The starting design was an 86-residue helical minibinder, modelled with its first and fourth helices lying against an arsenate resistance operon repressor from Bacillota. All structures and outcomes here were computed, so the comparisons reflect predictions rather than measured affinities.

The target sequence, which may be one domain of the protein: MKMNTIEIYDSKLTDVRAGCGGNSEVMRIATIIKALVAEGKNIHRYGLIENPEMFTVNKIVDEALKNESALAFPITVVDGEIKRNGTYPSNLELATWLGMTQEELVVLLMKAKMSSRSFCGGDCC

The starting binder: SMEAYFAKTVDVALTYVKDPKDAKILRRIKRKGRKAMRNGDKKLLRKVRRLVRKLARKYEKKTDKHDKYIHVILIELDKALEAAIN

This is the structural model for those sequences.
């Protein structure tokens, strides 16, 4: 069994409570990570504001910053290797790195949509 | 809350700052920004935003890792202030 670990280092806030006008890519990533973790996948996101300790001494983040300052974020690390920086990975890229089929991803996203629908009935602005 | 988020964001920048003058500016940004957000004082929010933007321009050219983190944080502070004003 191939053990894959995904780490996303990000400068943006993930607090979805702000809701209205939030960064849609951050919300998409938070949603897919929650769904993937519920399925037992090893994927984590660290925000510079939420988890500053993960950024203070981190050689992988240092390497990504050599060529691009603020534009290096988000940084996606798969099994200790930088696979993407500057943009968020797609849901399909995440699933592929974690050994999932496209069909498994579709089922996962349907489950996640049904769960969030029942909870997101109220206004947030 | 937006105020709590703003304060925490400034505190993270304070953990990286080396220049004591910039630390003083960050503490002023925290204090004035919190006051402005509590009171809904858009005039004060715009004043704080100018301080944040001035400091961001200073850090934009920095090459050290921690200085780059400060720059990123200042961009996030600017976004928080814009949201509070508009």
């Amino acid at each position: 069994m191939k053990m894959n670990t995904i780490e996303i280092y990000d400068s943006k806030l993930t607090d979805v409570r702000a809701g209205c006008g939030g960064n849609s890519e951050v919300m998409r990533i938070a949603t897919i990570i929650k769904a993937l973790v519920a399925e037992g996948k090893n994927i984590h996101r660290y925000g510079l504001i939420e988890n500053p300790e993960m950024f203070t001494v981190n050689k992988i983040v240092d390497e990504a910053l050599k060529n691009e300052s603020a534009l290096a974020f988000p940084i996606t690390v798969v099994d200790g290797e930088i696979k993407r920086n500057g943009t968020y990975p797609s849901n399909l890229e995440l699933a592929t790195w974690l050994g999932m089929t496209q069909e498994e991803l579709v089922v996962l996203l349907m489950k996640a949509k049904m769960s969030s629908r029942s909870f997101c009935g109220g206004d947030c602005c | 809350s937006m105020e709590a988020y703003f304060a925490k964001t400034v505190d993270v920048a304070l953990t990286y700052v080396k220049d004591p003058k910039d630390a003083k500016i960050l503490r002023r940004i925290k204090r004035k920004g919190r006051k402005a957000m509590r009171n809904g004082d858009k005039k004060l929010l715009r004043k704080v935003r100018r301080l944040v933007r001035k400091l961001a321009r200073k850090y934009e050219k920095k090459t050290d890792k921690h200085d780059k983190y400060i720059h990123v944080i200042l961009i996030e502070l600017d976004k928080a202030l814009e949201a509070a004003i508009n």

On the binder's first helix, Tyr5 rested against target Leu13, while Lys8, Thr9 and Val12 gathered around target Ile49. Binder Tyr16 hydrogen-bonded to the target's Thr56 and Pro52 backbone. On the fourth helix, Tyr69, Val72 and Ile73 covered a largely hydrophobic patch around target Leu48. Charges flanked this patch: binder Lys65 formed a salt bridge with target Asp62, and binder Glu76 and Lys79 sat near target Lys12. Each variant was made from, and compared with, the best design so far, called the parent sequence.

The first variant combined Thr9 to Phe, Tyr16 to His, Ile75 to Trp and Lys79 to Glu. It was predicted to bind much more weakly. No reliable binding arrangement emerged, leaving only the old contacts to interpret. Phenylalanine may have been too bulky where threonine had met target Ile49, and histidine may have fallen short of tyrosine's hydrogen-bond partners, but none of the four mutations could be singled out.

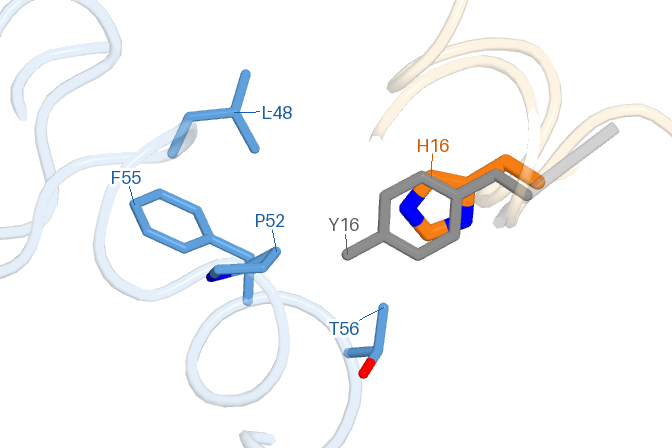
Tyr16 to His near target Leu48, Pro52, Phe55 and Thr56, with the old side chain in gray, the new one in orange and target residues in blue. These views use one predicted model apiece and draw its polar contacts as dashes; some don't hold up in repeat predictions, and the text doesn't count them.

Next came Ala7 to Glu, Val17 to Thr, Leu44 to Ala and Lys68 to Ala, which left predicted binding about the same. The first three positions had no consistent target contact before or after. Binder Lys68 had hydrogen-bonded to the backbone of target Leu65 and leaned on target Ser69, whereas alanine only grazed that serine. Those lysine contacts therefore seemed dispensable in this setting. The starting design remained the parent sequence.

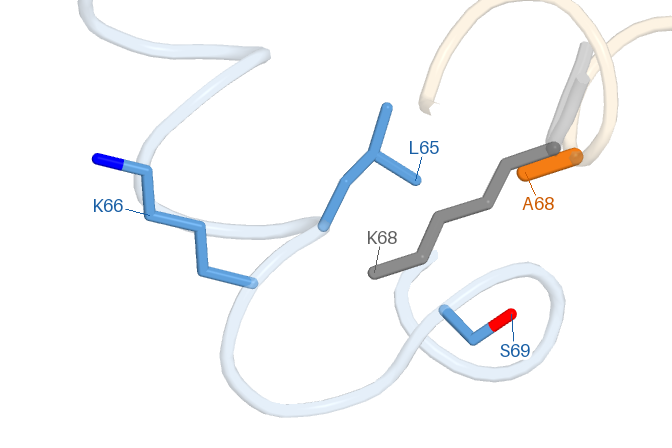
Lys68 to Ala beside target Leu65, Lys66 and Ser69.

With His66 to Gln and Val72 to Met, the binder was predicted to bind far more weakly. It could not be placed on the target with confidence. Binder His66 had only brushed target Thr56, but Val72 had nestled among the target's Ser11, Leu48, Ala70 and Phe73. A long methionine plausibly overfilled a space suited to compact valine, although the glutamine could also have contributed.

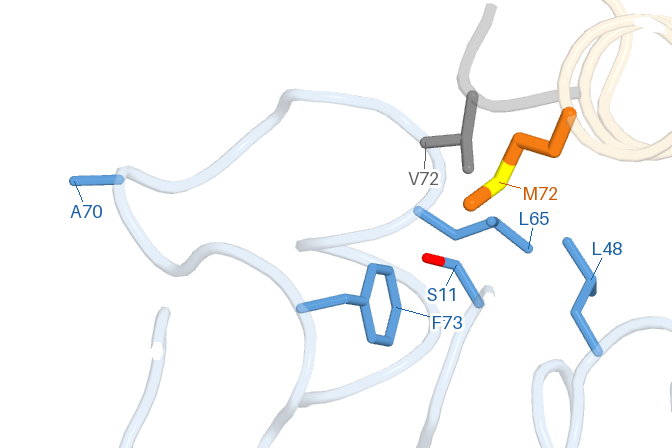
Val72 to Met among target Ser11, Leu48, Leu65, Ala70 and Phe73.

A variant pairing Lys65 to Arg with Tyr69 to Ile was predicted to bind more tightly and became the parent sequence. Arginine preserved lysine's salt bridge to target Asp62 and its hydrogen bond to the backbone of target Thr56. Isoleucine kept tyrosine's contact with target Leu48 but gave up those with target Phe55, Val61 and Leu65. The shrinking contacts did not explain the gain, though a smaller aliphatic side chain may have sat more comfortably on this patch.

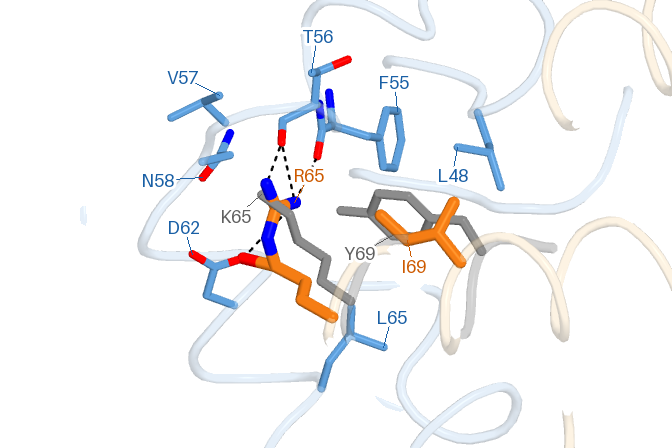
Lys65 to Arg and Tyr69 to Ile, with target residues including Leu48, Phe55, Thr56 and Asp62.

Lys8 to Asp, Lys68 to Asp, His71 to Thr and Val72 to Met were then tried together. Predicted binding was much weaker, and the model offered no dependable complex. Both lysines had lain against hydrophobic target residues, Ile49 and Leu65 respectively, which a short, charged aspartate would cover poorly. Methionine at binder position 72 had now appeared in two large losses, making it suspect without isolating its effect.

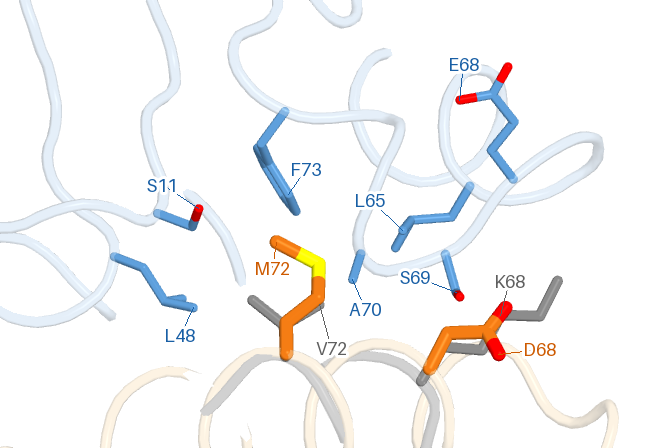
Val72 to Met and Lys68 to Asp, overlaid on the parent sequence's pose near target Leu48, Leu65, Glu68, Ala70 and Phe73.

The variant carrying Tyr5 to Lys and Lys68 to Ala was predicted to bind more weakly. Where the tyrosine ring had rested on target Leu13, lysine made only glancing contacts, and the new alanine lost hold of target Leu65. Elsewhere, binder Val12 came away from target Ile49, binder Ile69 left target Leu48, and binder Tyr16 lost its hydrogen bond to target Thr56. Since Lys68 to Ala had been tolerated in an earlier combination, placing a charge beside target Leu13 seemed the likelier cause.

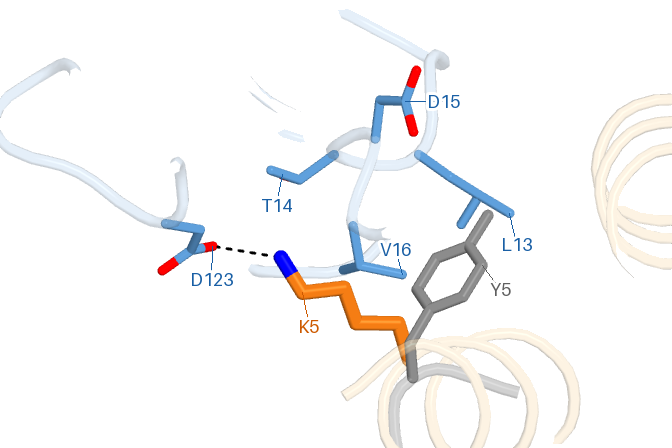
Tyr5 to Lys near target Leu13, Thr14, Asp15 and Val16.

Arg65 to Ser, made alone, gave a variant predicted to bind more tightly, and it was carried forward. The salt bridge to target Asp62 and the hydrogen bond to the target's Thr56 backbone gave way to a simple hydrogen bond with that aspartate. A salt bridge on a protein surface competes with water and restrains a flexible side chain, so a short hydroxyl group may have satisfied the same partner at less cost.

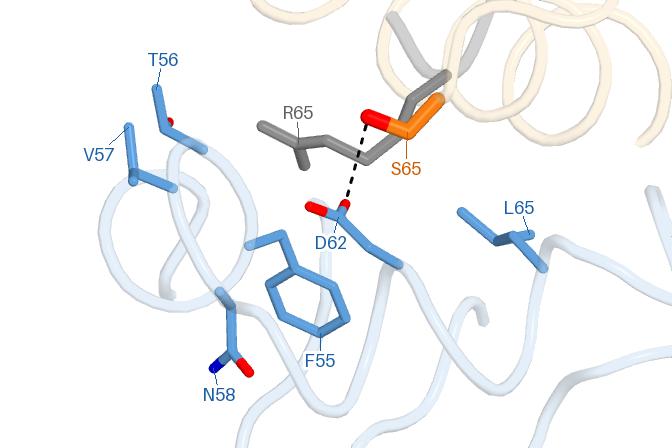
Arg65 to Ser beside target Phe55, Thr56, Asn58 and Asp62.

After Lys8 to Arg and Ile73 to Tyr, the binder was expected to bind much more weakly. The prediction did not settle on a trustworthy placement. Arginine was a fairly conservative replacement beside target Ile49, whereas tyrosine put a large ring and a polar tip where isoleucine had fitted against target Leu48. Crowding there was a reasonable but unproven explanation.

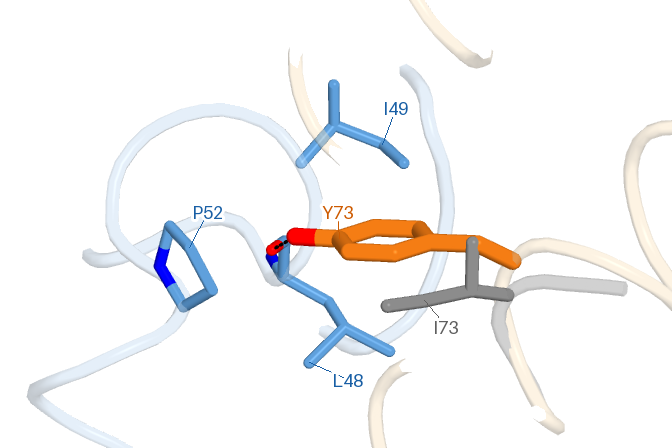
Ile73 to Tyr next to target Leu48, Ile49 and Pro52.

Tyr5 to Ala came with Tyr16 to Phe, and this variant was predicted to bind more tightly. Alanine retained only a light touch on target Leu13. Phenylalanine, lacking tyrosine's hydroxyl, surrendered the hydrogen bonds to target Pro52 and Thr56 and settled against the target's Leu48, Phe55 and Thr56. The added hydrophobic contact may have outweighed those bonds, though trimming binder position 5 might also have helped. Both mutations entered the parent sequence.

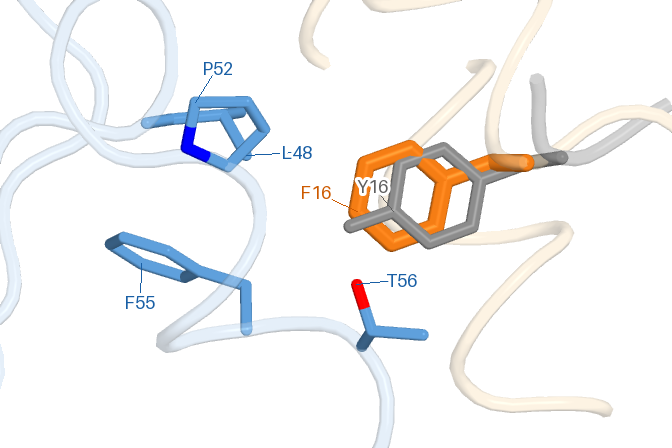
Tyr16 to Phe among target Leu48, Pro52, Phe55 and Thr56.

Changing Glu76 to Gln and Lys79 to Gln made little difference to predicted binding. Binder Gln76 gained a hydrogen bond to the backbone of target Ser11, and Gln79 removed a positive charge from the neighborhood of target Lys12. Both looked useful, but the pair also removed a negative charge near that lysine, so the effects may have cancelled. Neither mutation was kept.

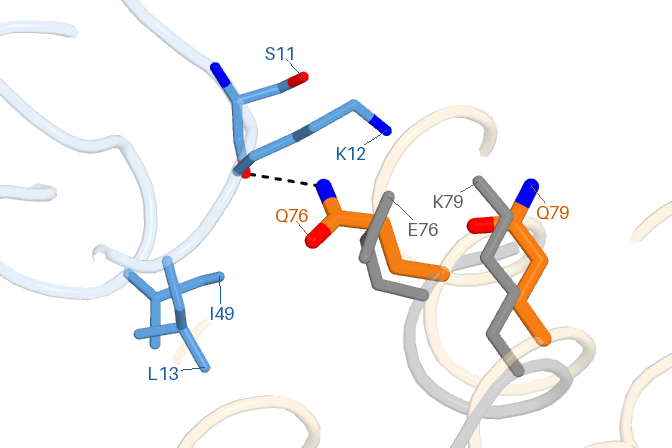
Glu76 to Gln and Lys79 to Gln near target Ser11, Lys12, Leu13 and Ile49.

Another variant brought together Ser1 to Asp, Lys8 to Phe, Thr15 to Val and Lys79 to Met. It was predicted to bind far more weakly. Phenylalanine lay against target Ile49 as lysine had, valine and methionine skimmed target Thr56 and Lys12 respectively, and aspartate made no lasting contact. Binder His66 lost its packing against target Thr56, but such modest shifts did not account for so large a drop.

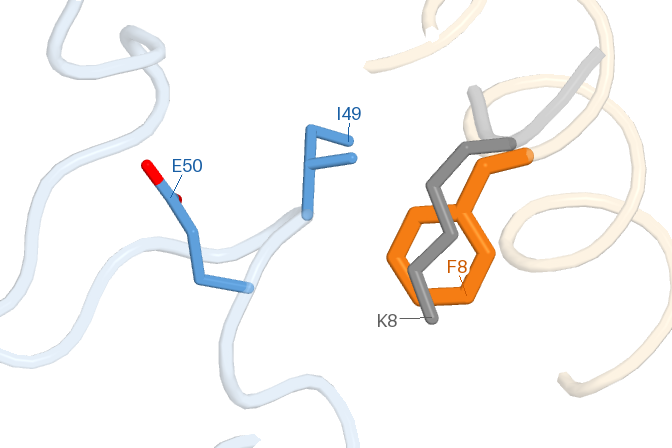
Lys8 to Phe beside target Ile49 and Glu50.

For Ser65 to Leu with His71 to Ile, the prediction was also much weaker binding. The new leucine pressed against target Thr56 and Asp62 but could not replace serine's hydrogen bond, while isoleucine, like histidine, hardly reached target Ala70. Some hydrophobic contacts formed elsewhere, yet binder His66 and Lys68 both lost hydrogen bonds to the target backbone. Covering a charged aspartate with a nonpolar side chain may have been part of the cost.

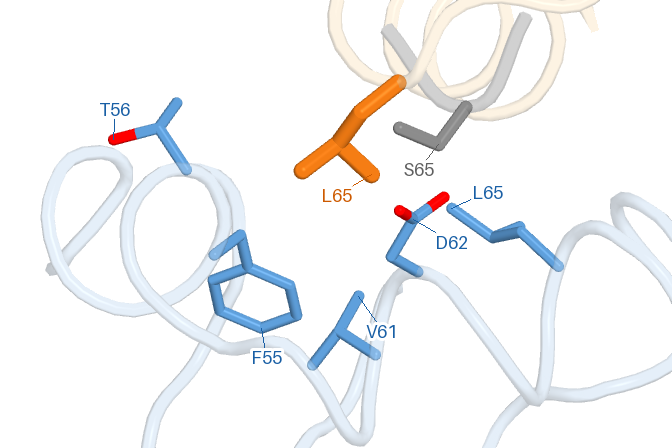
Binder Ser65 to Leu near target Phe55, Thr56, Val61 and Asp62.

Val12 to Leu and Ile73 to Phe together were predicted to make the binder bind much more weakly, with no credible docked structure. Valine had fitted against target Ile49 and Pro52, and isoleucine against neighboring target Leu48. Both replacements stayed hydrophobic but added bulk, suggesting that space was limited. This matched the earlier variant with tyrosine at binder position 73, although neither ring was tested alone.

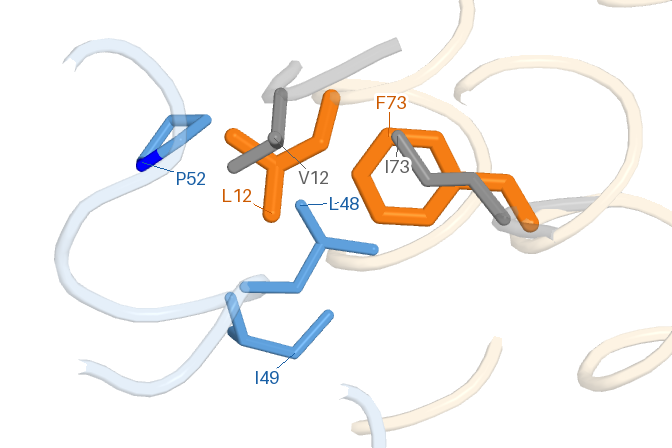
Val12 to Leu and Ile73 to Phe around target Leu48, Ile49 and Pro52.

Leu44 to Ala and Ile69 to Tyr, the latter restoring a starting residue, produced a variant predicted to bind more weakly. Tyrosine regained its packing and backbone hydrogen bond with target Phe55, while binder His66 stopped resting on target Thr56. Binder position 44 made no steady contact, and alanine had been tolerated there before, which pointed toward the tyrosine. Extra contacts did not necessarily mean a better fit.

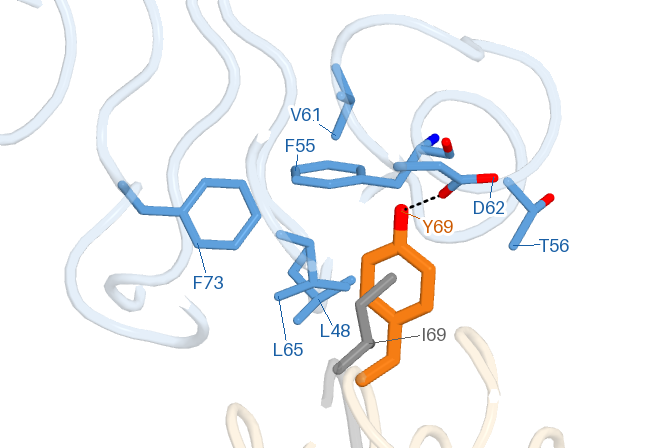
Ile69 to Tyr amid target residues including Leu48, Phe55, Val61 and Leu65.

A variant with Met2 to Gln, Phe16 to Tyr, Ile69 to Leu and Ile75 to Trp was predicted to bind more tightly, and it became the parent sequence. Unlike methionine, glutamine engaged target Val16 and hydrogen-bonded to its backbone. Leucine kept contact with target Leu48 and exchanged target Leu65 for Pro52 and Phe55, while the restored tyrosine lay on that proline instead of phenylalanine's former partners. Tryptophan rested on target Ala70, which isoleucine had scarcely reached. Binder His71 and Glu76 gained hydrogen bonds to target Ser69 and Ser11, as binder His66 and Lys68 lost theirs to the target backbone. A broader footprint may explain the gain, but the credit belonged to the whole set.

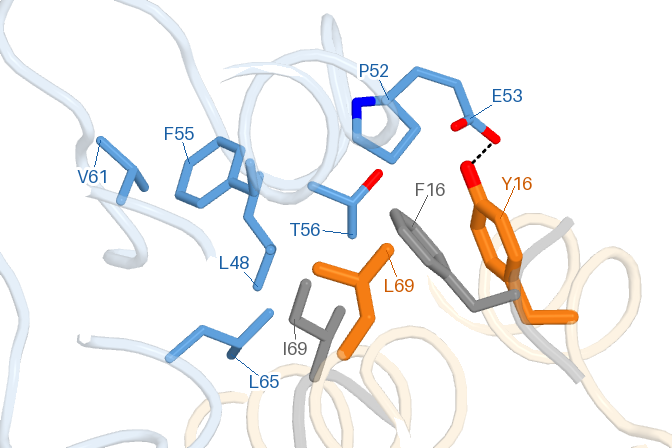
Ile69 to Leu and Phe16 to Tyr near target Leu48, Pro52, Phe55 and Thr56.

With Ser65 to His and Val72 to Ile, the design was predicted to bind more weakly. Histidine kept a hydrogen bond to target Asp62 and added one to the backbone of target Phe55. Isoleucine held target Ala70 and Phe73 but lost valine's contacts with target Leu48 and Ser69. Although binder His66 and Lys68 recovered their backbone bonds, His71 and Glu76 lost their bonds to the target serines, and binder Trp75 left target Ala70. The larger side chains may have nudged the fourth helix out of position.

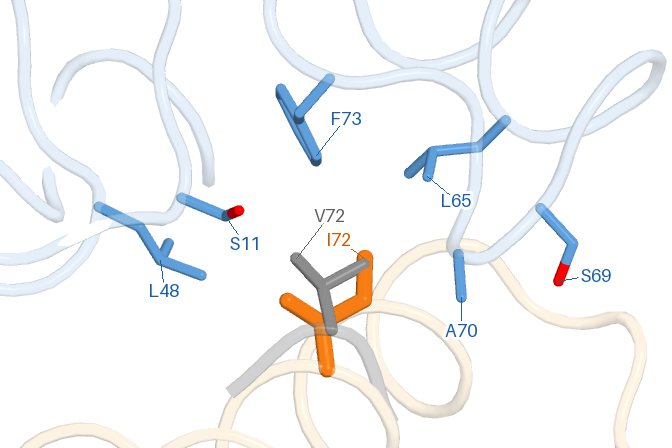
Val72 to Ile among target Ser11, Leu48, Ser69, Ala70 and Phe73.

The best design overall was therefore the one differing from the start by Met2 to Gln, Tyr5 to Ala, Lys65 to Ser, Tyr69 to Leu and Ile75 to Trp. It was predicted to bind far more tightly than the starting design, through a confidently modelled interface.

Its sequence: SQEAAFAKTVDVALTYVKDPKDAKILRRIKRKGRKAMRNGDKKLLRKVRRLVRKLARKYEKKTDSHDKLIHVILWELDKALEAAIN

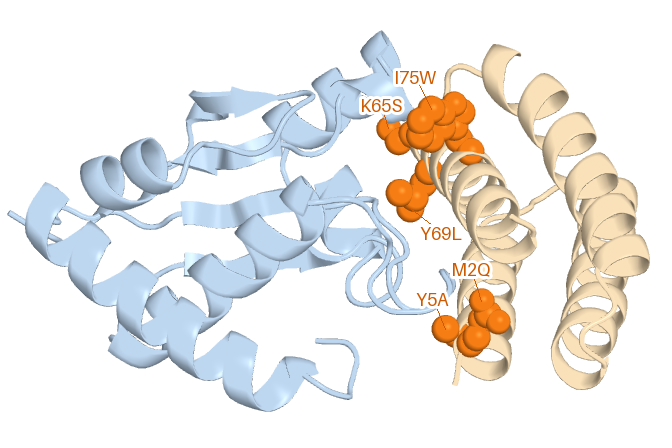
The whole final complex, with the target in pale blue, the binder in pale orange and side chains that differ from the start as orange spheres.

For this target, the predictions favored a closely fitted hydrophobic center. That meant Val12, Val72 and Ile73 on the binder, with leucine or isoleucine at position 69, covering the target's Leu48, Ile49, Pro52, Phe55 and Phe73. Binder Lys8 and Thr9 completed the cover over target Ile49, and either phenylalanine or tyrosine served at binder position 16. At the rim, the clearest preference was for a small hydrogen-bonding serine at binder position 65, facing target Asp62. Binder Gln2 and Ala5 near target Val16, and binder Trp75 over target Ala70, were favored as parts of combinations.

The predictions argued against extra bulk at binder positions 9, 12, 72 and 73, tyrosine at 69, lysine at 5, larger or nonpolar residues at 65, and replacing Lys8. Most of those warnings came from variants with several mutations and so remained tentative, but together they favored keeping the center compact and extending contacts around its edges.